# Fitting a helical minibinder to a PEP-CTERM protein

A tryptophan, set in a loop beside a run of serines, is the landmark of this site on a PEP-CTERM sorting domain-containing protein from Planctomycetota. Our 79-residue minibinder faces it with two helices.

Target sequence: MSSLKSRLNMHFTACAAVAATAVAAAPQQAEATIQWSGAININIPTTTAGVYVNIQTGAFGTAAATPGWDINPWSSSGLGFFNPTAPAGGVYVVSGTGAANLTPGTLISGASTFGSGSSTVFSQWNLNSSNNLLGFRFNDGGGNLRFGWARISLSGTITAQPRAIVEYAYEDSGAGIQAGAIPAPGAVALLGAAGLMGSRRRRSA

Starting binder: MDDFSSEIAEAIIEIIEAILEILEGIFDALEKIIQKLQKEIKKHHDKGAEELIKIIQSILYPLKVIYNSLQELREKLKQ

Every structure and every effect on binding here is computed, not measured. Each mutant is compared with the reference, the best design so far, and its substitutions are kept only if it becomes the new reference. Substitutions are always in the binder, and the partners they touch belong to the target.

## 1. Asn68Pro

Asn68, on helix 2, hydrogen-bonds to target Tyr52 and rests against Ala64. What happens with proline here? Predicted affinity decreases sharply, and no reliable bound arrangement emerges. Proline cannot make that bond and may strain the helix in this sequence context.

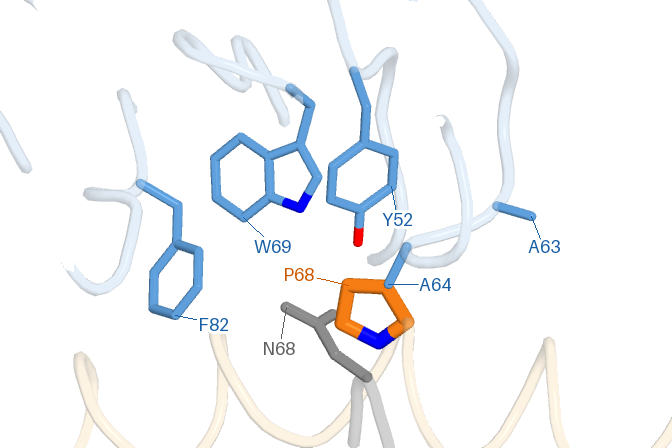
Asn68Pro overlaid on the reference pose, with the old side chain gray, the new one orange, and target residues including Tyr52 and Ala64 blue. Dashes in these pictures mark polar contacts in a single prediction; the text goes by what most predictions agree on, which may be fewer bonds.

## 2. Glu31Asp

On helix 1, Glu31 lies against target Trp74 and hydrogen-bonds to Ser75 and Ser77. How does a shorter acid fare? Predicted affinity decreases. The binder's placement becomes uncertain, perhaps because aspartate lacks the reach.

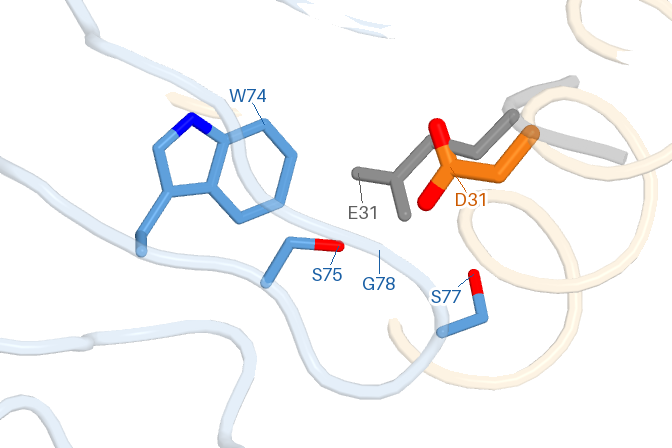
Glu31Asp overlaid on the reference pose, near target Trp74, Ser75 and Ser77.

## 3. Gln35Asn, Leu60Met, Val65Ser and Asn68Pro

Gln35 bonds to the backbone of target Ser77, Leu60 grazes Ser118, Val65 grazes Phe82, and Asn68 meets Tyr52 and Ala64. What if all four change together? Predicted affinity increases, giving a new reference.

Met60 now meets target Trp74, Ser65 meets Phe82 and Pro68 meets Tyr52, while Asn35 only brushes Ser77. Binder Gln71 and Arg74 gain hydrogen bonds as Glu31 and Lys64 lose theirs to Ser77 and Tyr52, respectively. No single substitution can take the credit, but proline is evidently tolerated in this company.

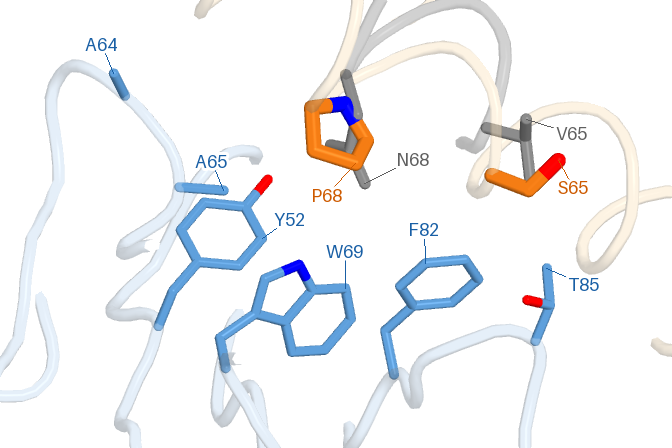
Asn68Pro and Val65Ser beside target Tyr52, Trp69 and Phe82.

## 4. Tyr61Leu

Tyr61, on helix 2, touches target Phe82, Asn83 and Ser116, hydrogen-bonding to Asn83. What does leucine do? It decreases predicted affinity. Leucine keeps Phe82 and Ser116 but loses Asn83, suggesting that a polar aromatic ring suits this spot better.

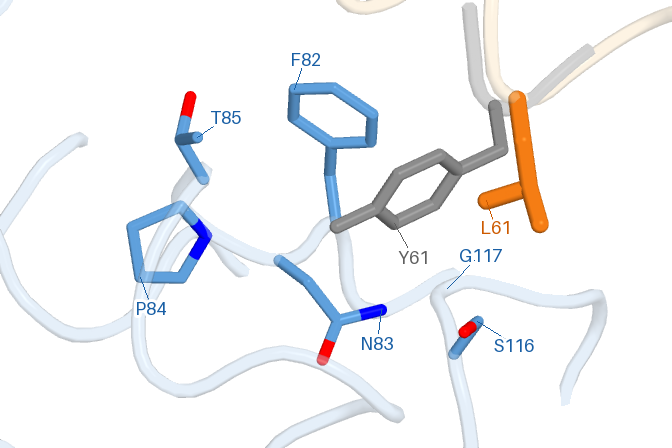
Tyr61Leu with target Phe82, Asn83 and Ser116.

## 5. Ile34His

Ile34, on helix 1, has no consistent target partner. What comes of histidine there? Predicted affinity decreases steeply. A new contact with target Ser119 does not explain this; possibly isoleucine supports the binder's own packing.

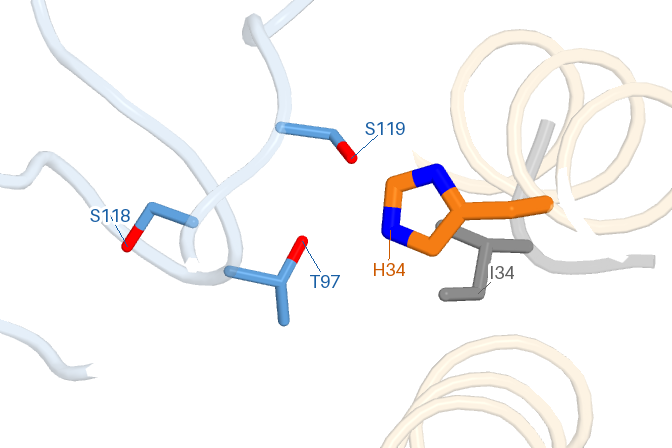
Ile34His near target Thr97, Ser118 and Ser119.

## 6. Lys42Glu

Further along helix 1, Lys42 just brushes target Ser123. Does reversing its charge matter? Predicted affinity is essentially unchanged, so lysine stays. Glutamate hydrogen-bonds to the side chain and backbone of Ser123, perhaps only repaying the cost of shedding water.

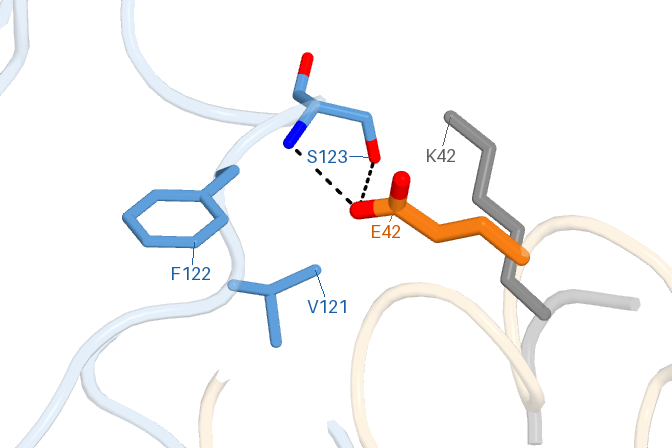
Lys42Glu beside target Val121, Phe122 and Ser123.

## 7. Lys64Met

Lys64, on helix 2, lies against target Trp74 and Phe82 and hydrogen-bonds to Asn72. How does an uncharged chain of similar size compare? Predicted affinity decreases greatly, leaving no dependable pose. Methionine could plausibly cover the rings, so lysine's amino group is probably what is missed.

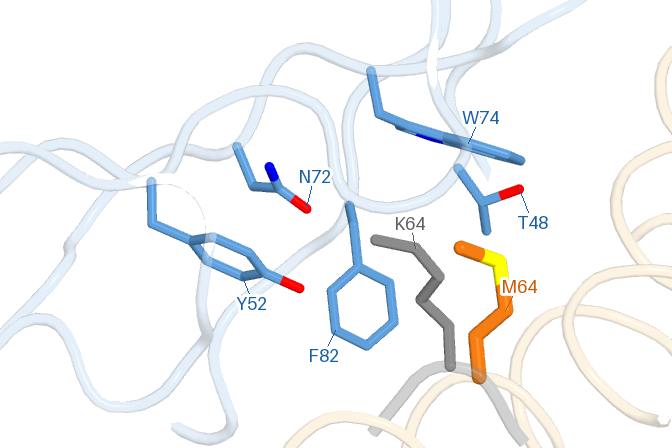
Lys64Met among target Asn72, Trp74 and Phe82.

## 8. Glu31Ser

In this reference, Glu31 only skims target Trp74, Ser75, Ser77 and Leu79. What about a small, neutral serine? The decrease in predicted affinity is large, and the binder cannot be placed with confidence. As with aspartate, the side chain may be too short.

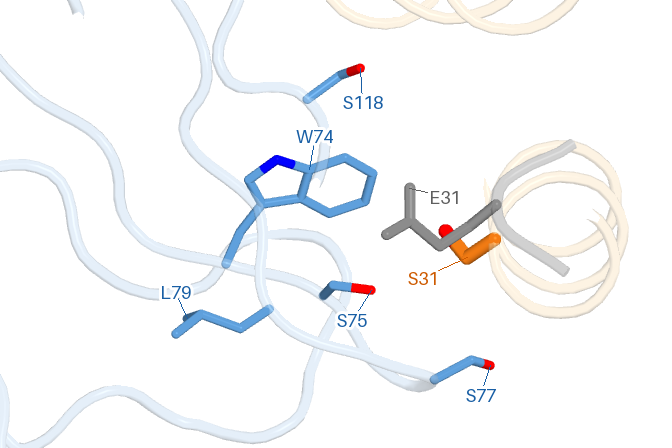
Glu31Ser near target Trp74, Ser75 and Ser77.

## 9. Glu31Met

And if Glu31, with its light touch on that loop, becomes methionine? Predicted affinity increases, and this mutant becomes the reference. Met31 settles against target Trp74, Ser75 and Ser119, although binder Glu75 leaves Ala64. A long, flexible, nonpolar chain likely fits well against the tryptophan ring.

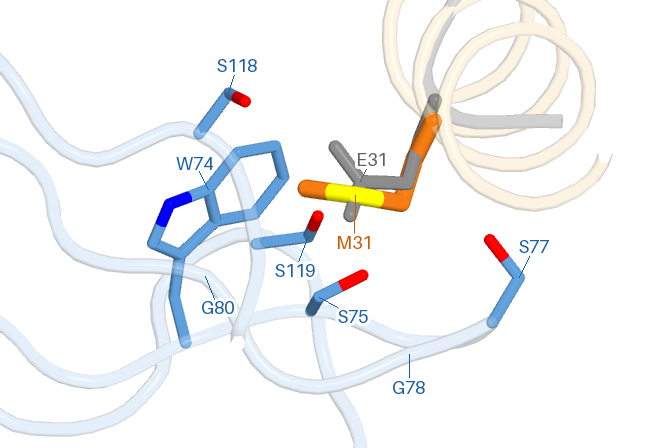
Glu31Met with target Trp74, Ser75 and Ser119.

## 10. Phe27Tyr

Phe27, on helix 1, sits against target Thr48 and Trp74. What does an added hydroxyl bring? A decrease in predicted affinity. Tyrosine keeps both partners, but binder Asn35 and Gln38 lose target Phe122, and Tyr61 loses a bond to the Gly117 backbone. The hydroxyl may shift how the binder sits.

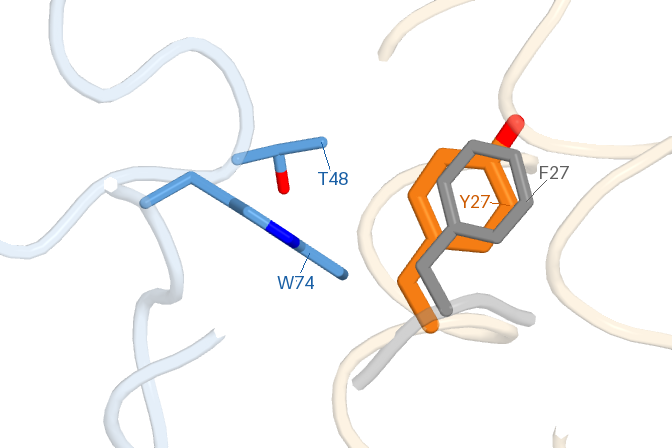
Phe27Tyr beside target Thr48 and Trp74.

## 11. Pro68Ile

Pro68 rests on target Tyr52. What follows when isoleucine takes its place? Predicted affinity increases, and Ile68 joins the reference. It reaches target Tyr52, Trp69 and Phe82, so nonpolar bulk probably suits this aromatic cluster, and the helix may also be more regular. The distant contacts lost with Phe27Tyr vanish here too, so their loss alone need not decide an outcome.

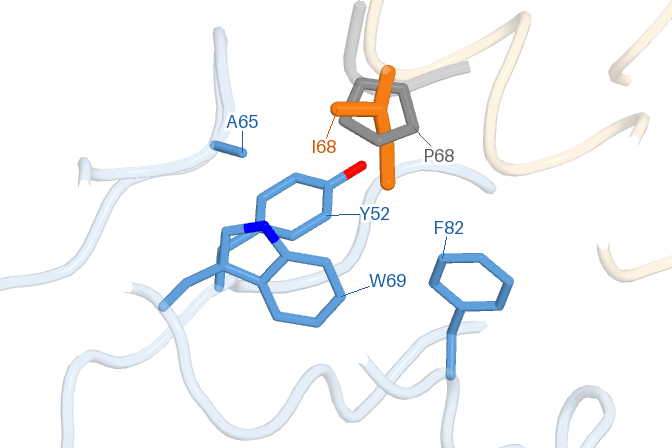
Pro68Ile among target Tyr52, Trp69 and Phe82.

## 12. Leu52Ala, Ile53Val, Gln57Lys and Ile68Asn

On helix 2, Leu52 has no regular partner, Ile53 touches target Thr97, Gln57 bonds to that residue's backbone, and Ile68 meets the aromatic cluster. What is the effect of replacing all four? Predicted affinity decreases sharply.

Ala52 stays out of steady contact, Val53 loses Thr97 and Lys57 keeps the backbone bond. Asn68 hydrogen-bonds to Tyr52 but gives up Trp69 and Phe82. Lost nonpolar packing is a plausible cause, though no substitution is tested alone.

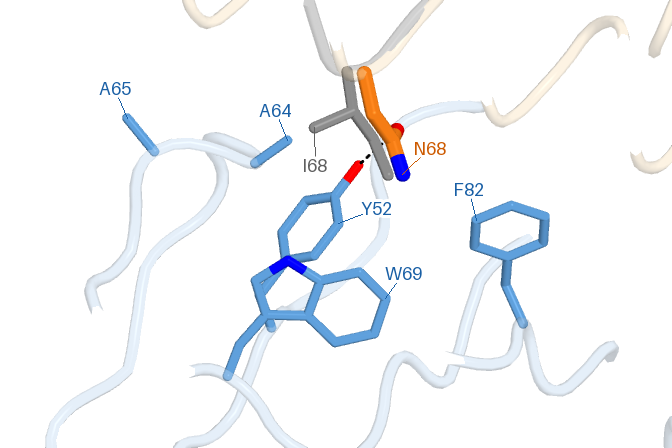
Ile68Asn with target Tyr52, Ala64, Trp69 and Phe82.

## 13. Tyr61His

Tyr61 now leans on target Phe82 and Asn83. How does a smaller ring do? Predicted affinity holds about level, and tyrosine stays. Histidine retains only Phe82; given leucine's result, aromatic character may matter more than touching Asn83.

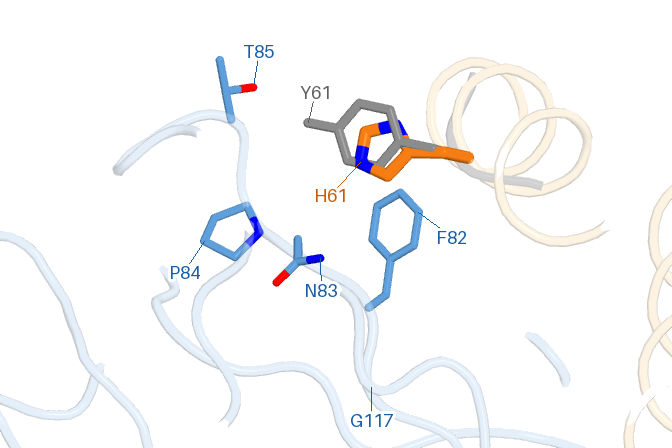
Tyr61His near target Phe82 and Asn83.

## 14. Arg74Glu

Binder Arg74, late in helix 2, hydrogen-bonds to the backbone of target Ala63. What does the opposite charge do here? Predicted affinity decreases. Glu74 finds no lasting partner, and binder Gln71 and Glu75 lose contacts with target Thr62 and Ala63, respectively. Arginine probably donates its bond to a carbonyl, which glutamate cannot do.

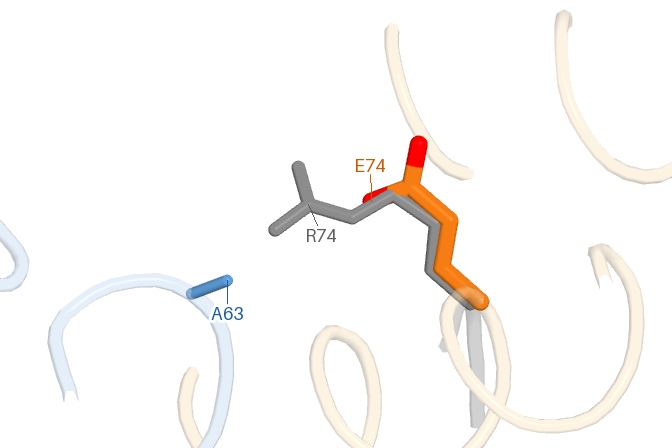
Arg74Glu beside target Ala63.

## 15. Ile68Ser

Ile68 contacts target Tyr52, Trp69 and Phe82. Suppose it becomes serine: which way does predicted affinity move? It decreases. Ser68 and binder Lys64 both gain hydrogen bonds to Tyr52, but these apparently cannot replace the packing against the rings.

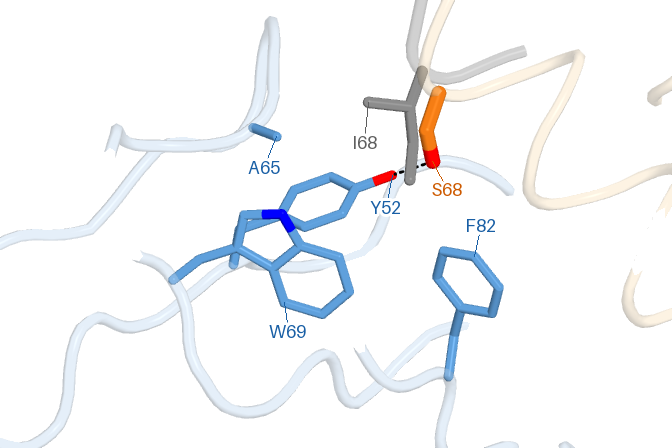
Ile68Ser among target Tyr52, Trp69 and Phe82.

## 16. Lys42Glu

Lys42 still grazes target Ser123. What does glutamate do now that the binder carries Met31 and Ile68? Predicted affinity increases, making this the reference. Glu42 bonds to Ser123 as before, but also bonds to the Phe122 backbone and lies against Val121 and Phe122. Binder Asn35 and Gln38 regain Phe122, and Ile34 reaches Ser118. The intervening substitutions may position helix 1 to make better use of glutamate.

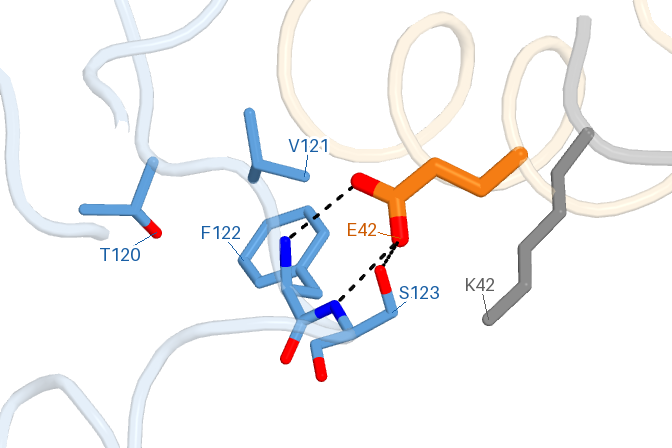
Lys42Glu with target Thr120, Val121, Phe122 and Ser123.

## 17. Met31Arg

Met31 rests against target Trp74 and Ser75. How does arginine, long and positively charged, compare? Predicted affinity decreases. Arginine keeps both partners and adds hydrogen bonds to Ser75 and the Ser118 backbone, while binder Asp28 loses its bond to Ser77. Partly burying a charge may cost more than the new bonds return.

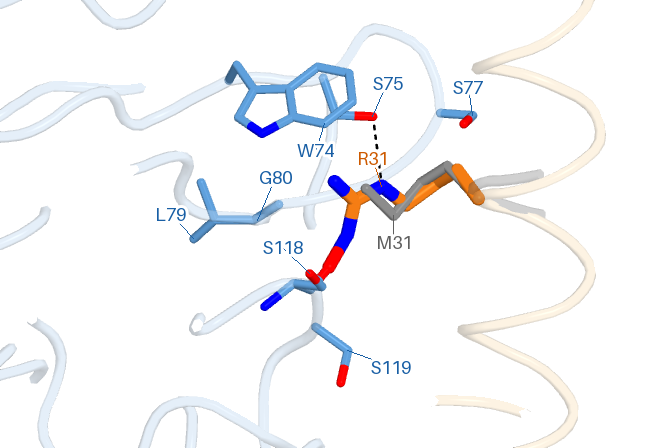
Met31Arg near target Trp74, Ser75, Ser77 and Ser118.

## 18. Asp28Leu

Asp28, on helix 1, bonds to target Ser76 through its side chain and to Ser77 through its backbone. What changes with leucine? Predicted affinity stays about the same, and aspartate remains. Only the backbone bond survives, suggesting that the bond to Ser76 is dispensable.

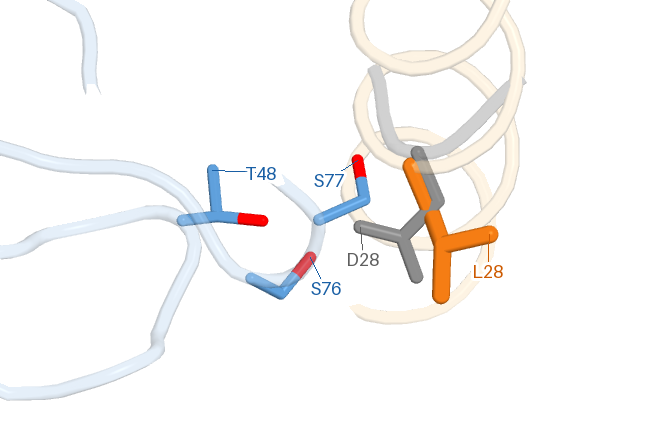
Asp28Leu beside target Thr48, Ser76 and Ser77.

## What this target asks of a binder

The best design overall is mutant 16, which carries Glu31Met, Gln35Asn, Lys42Glu, Leu60Met, Val65Ser and Asn68Ile. Its predicted affinity is far above that of the start, and its interface is modelled with confidence.

Final sequence: MDDFSSEIAEAIIEIIEAILEILEGIFDALMKIINKLQKEIEKHHDKGAEELIKIIQSIMYPLKSIYISLQELREKLKQ

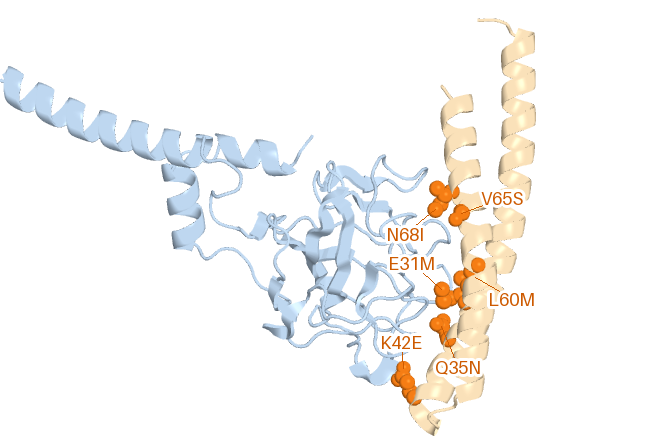
The whole final complex, with the target pale blue, the binder pale orange, and side chains that differ from the start as orange spheres.

The predictions favor nonpolar cover for the target's aromatic rings. Target Trp74 is met by binder Phe27, Met31 and Met60, with a long, uncharged chain preferred at position 31. Target Tyr52, Trp69 and Phe82 are best served by a bulky nonpolar residue at binder position 68, alongside an aromatic ring at 61.

They also favor a few well-placed polar groups: Lys64 reaching target Asn72, Arg74 reaching the Ala63 backbone and, once Met31 and Ile68 are present, Glu42 meeting Phe122 and Ser123.

They disfavor short side chains or arginine at binder position 31, tyrosine at 27, histidine at 34, leucine at 61, methionine at 64, serine at 68 and glutamate at 74, while proline at 68 depends on its company. In these models, an extra hydrogen bond is a poor trade for close packing against the target's rings.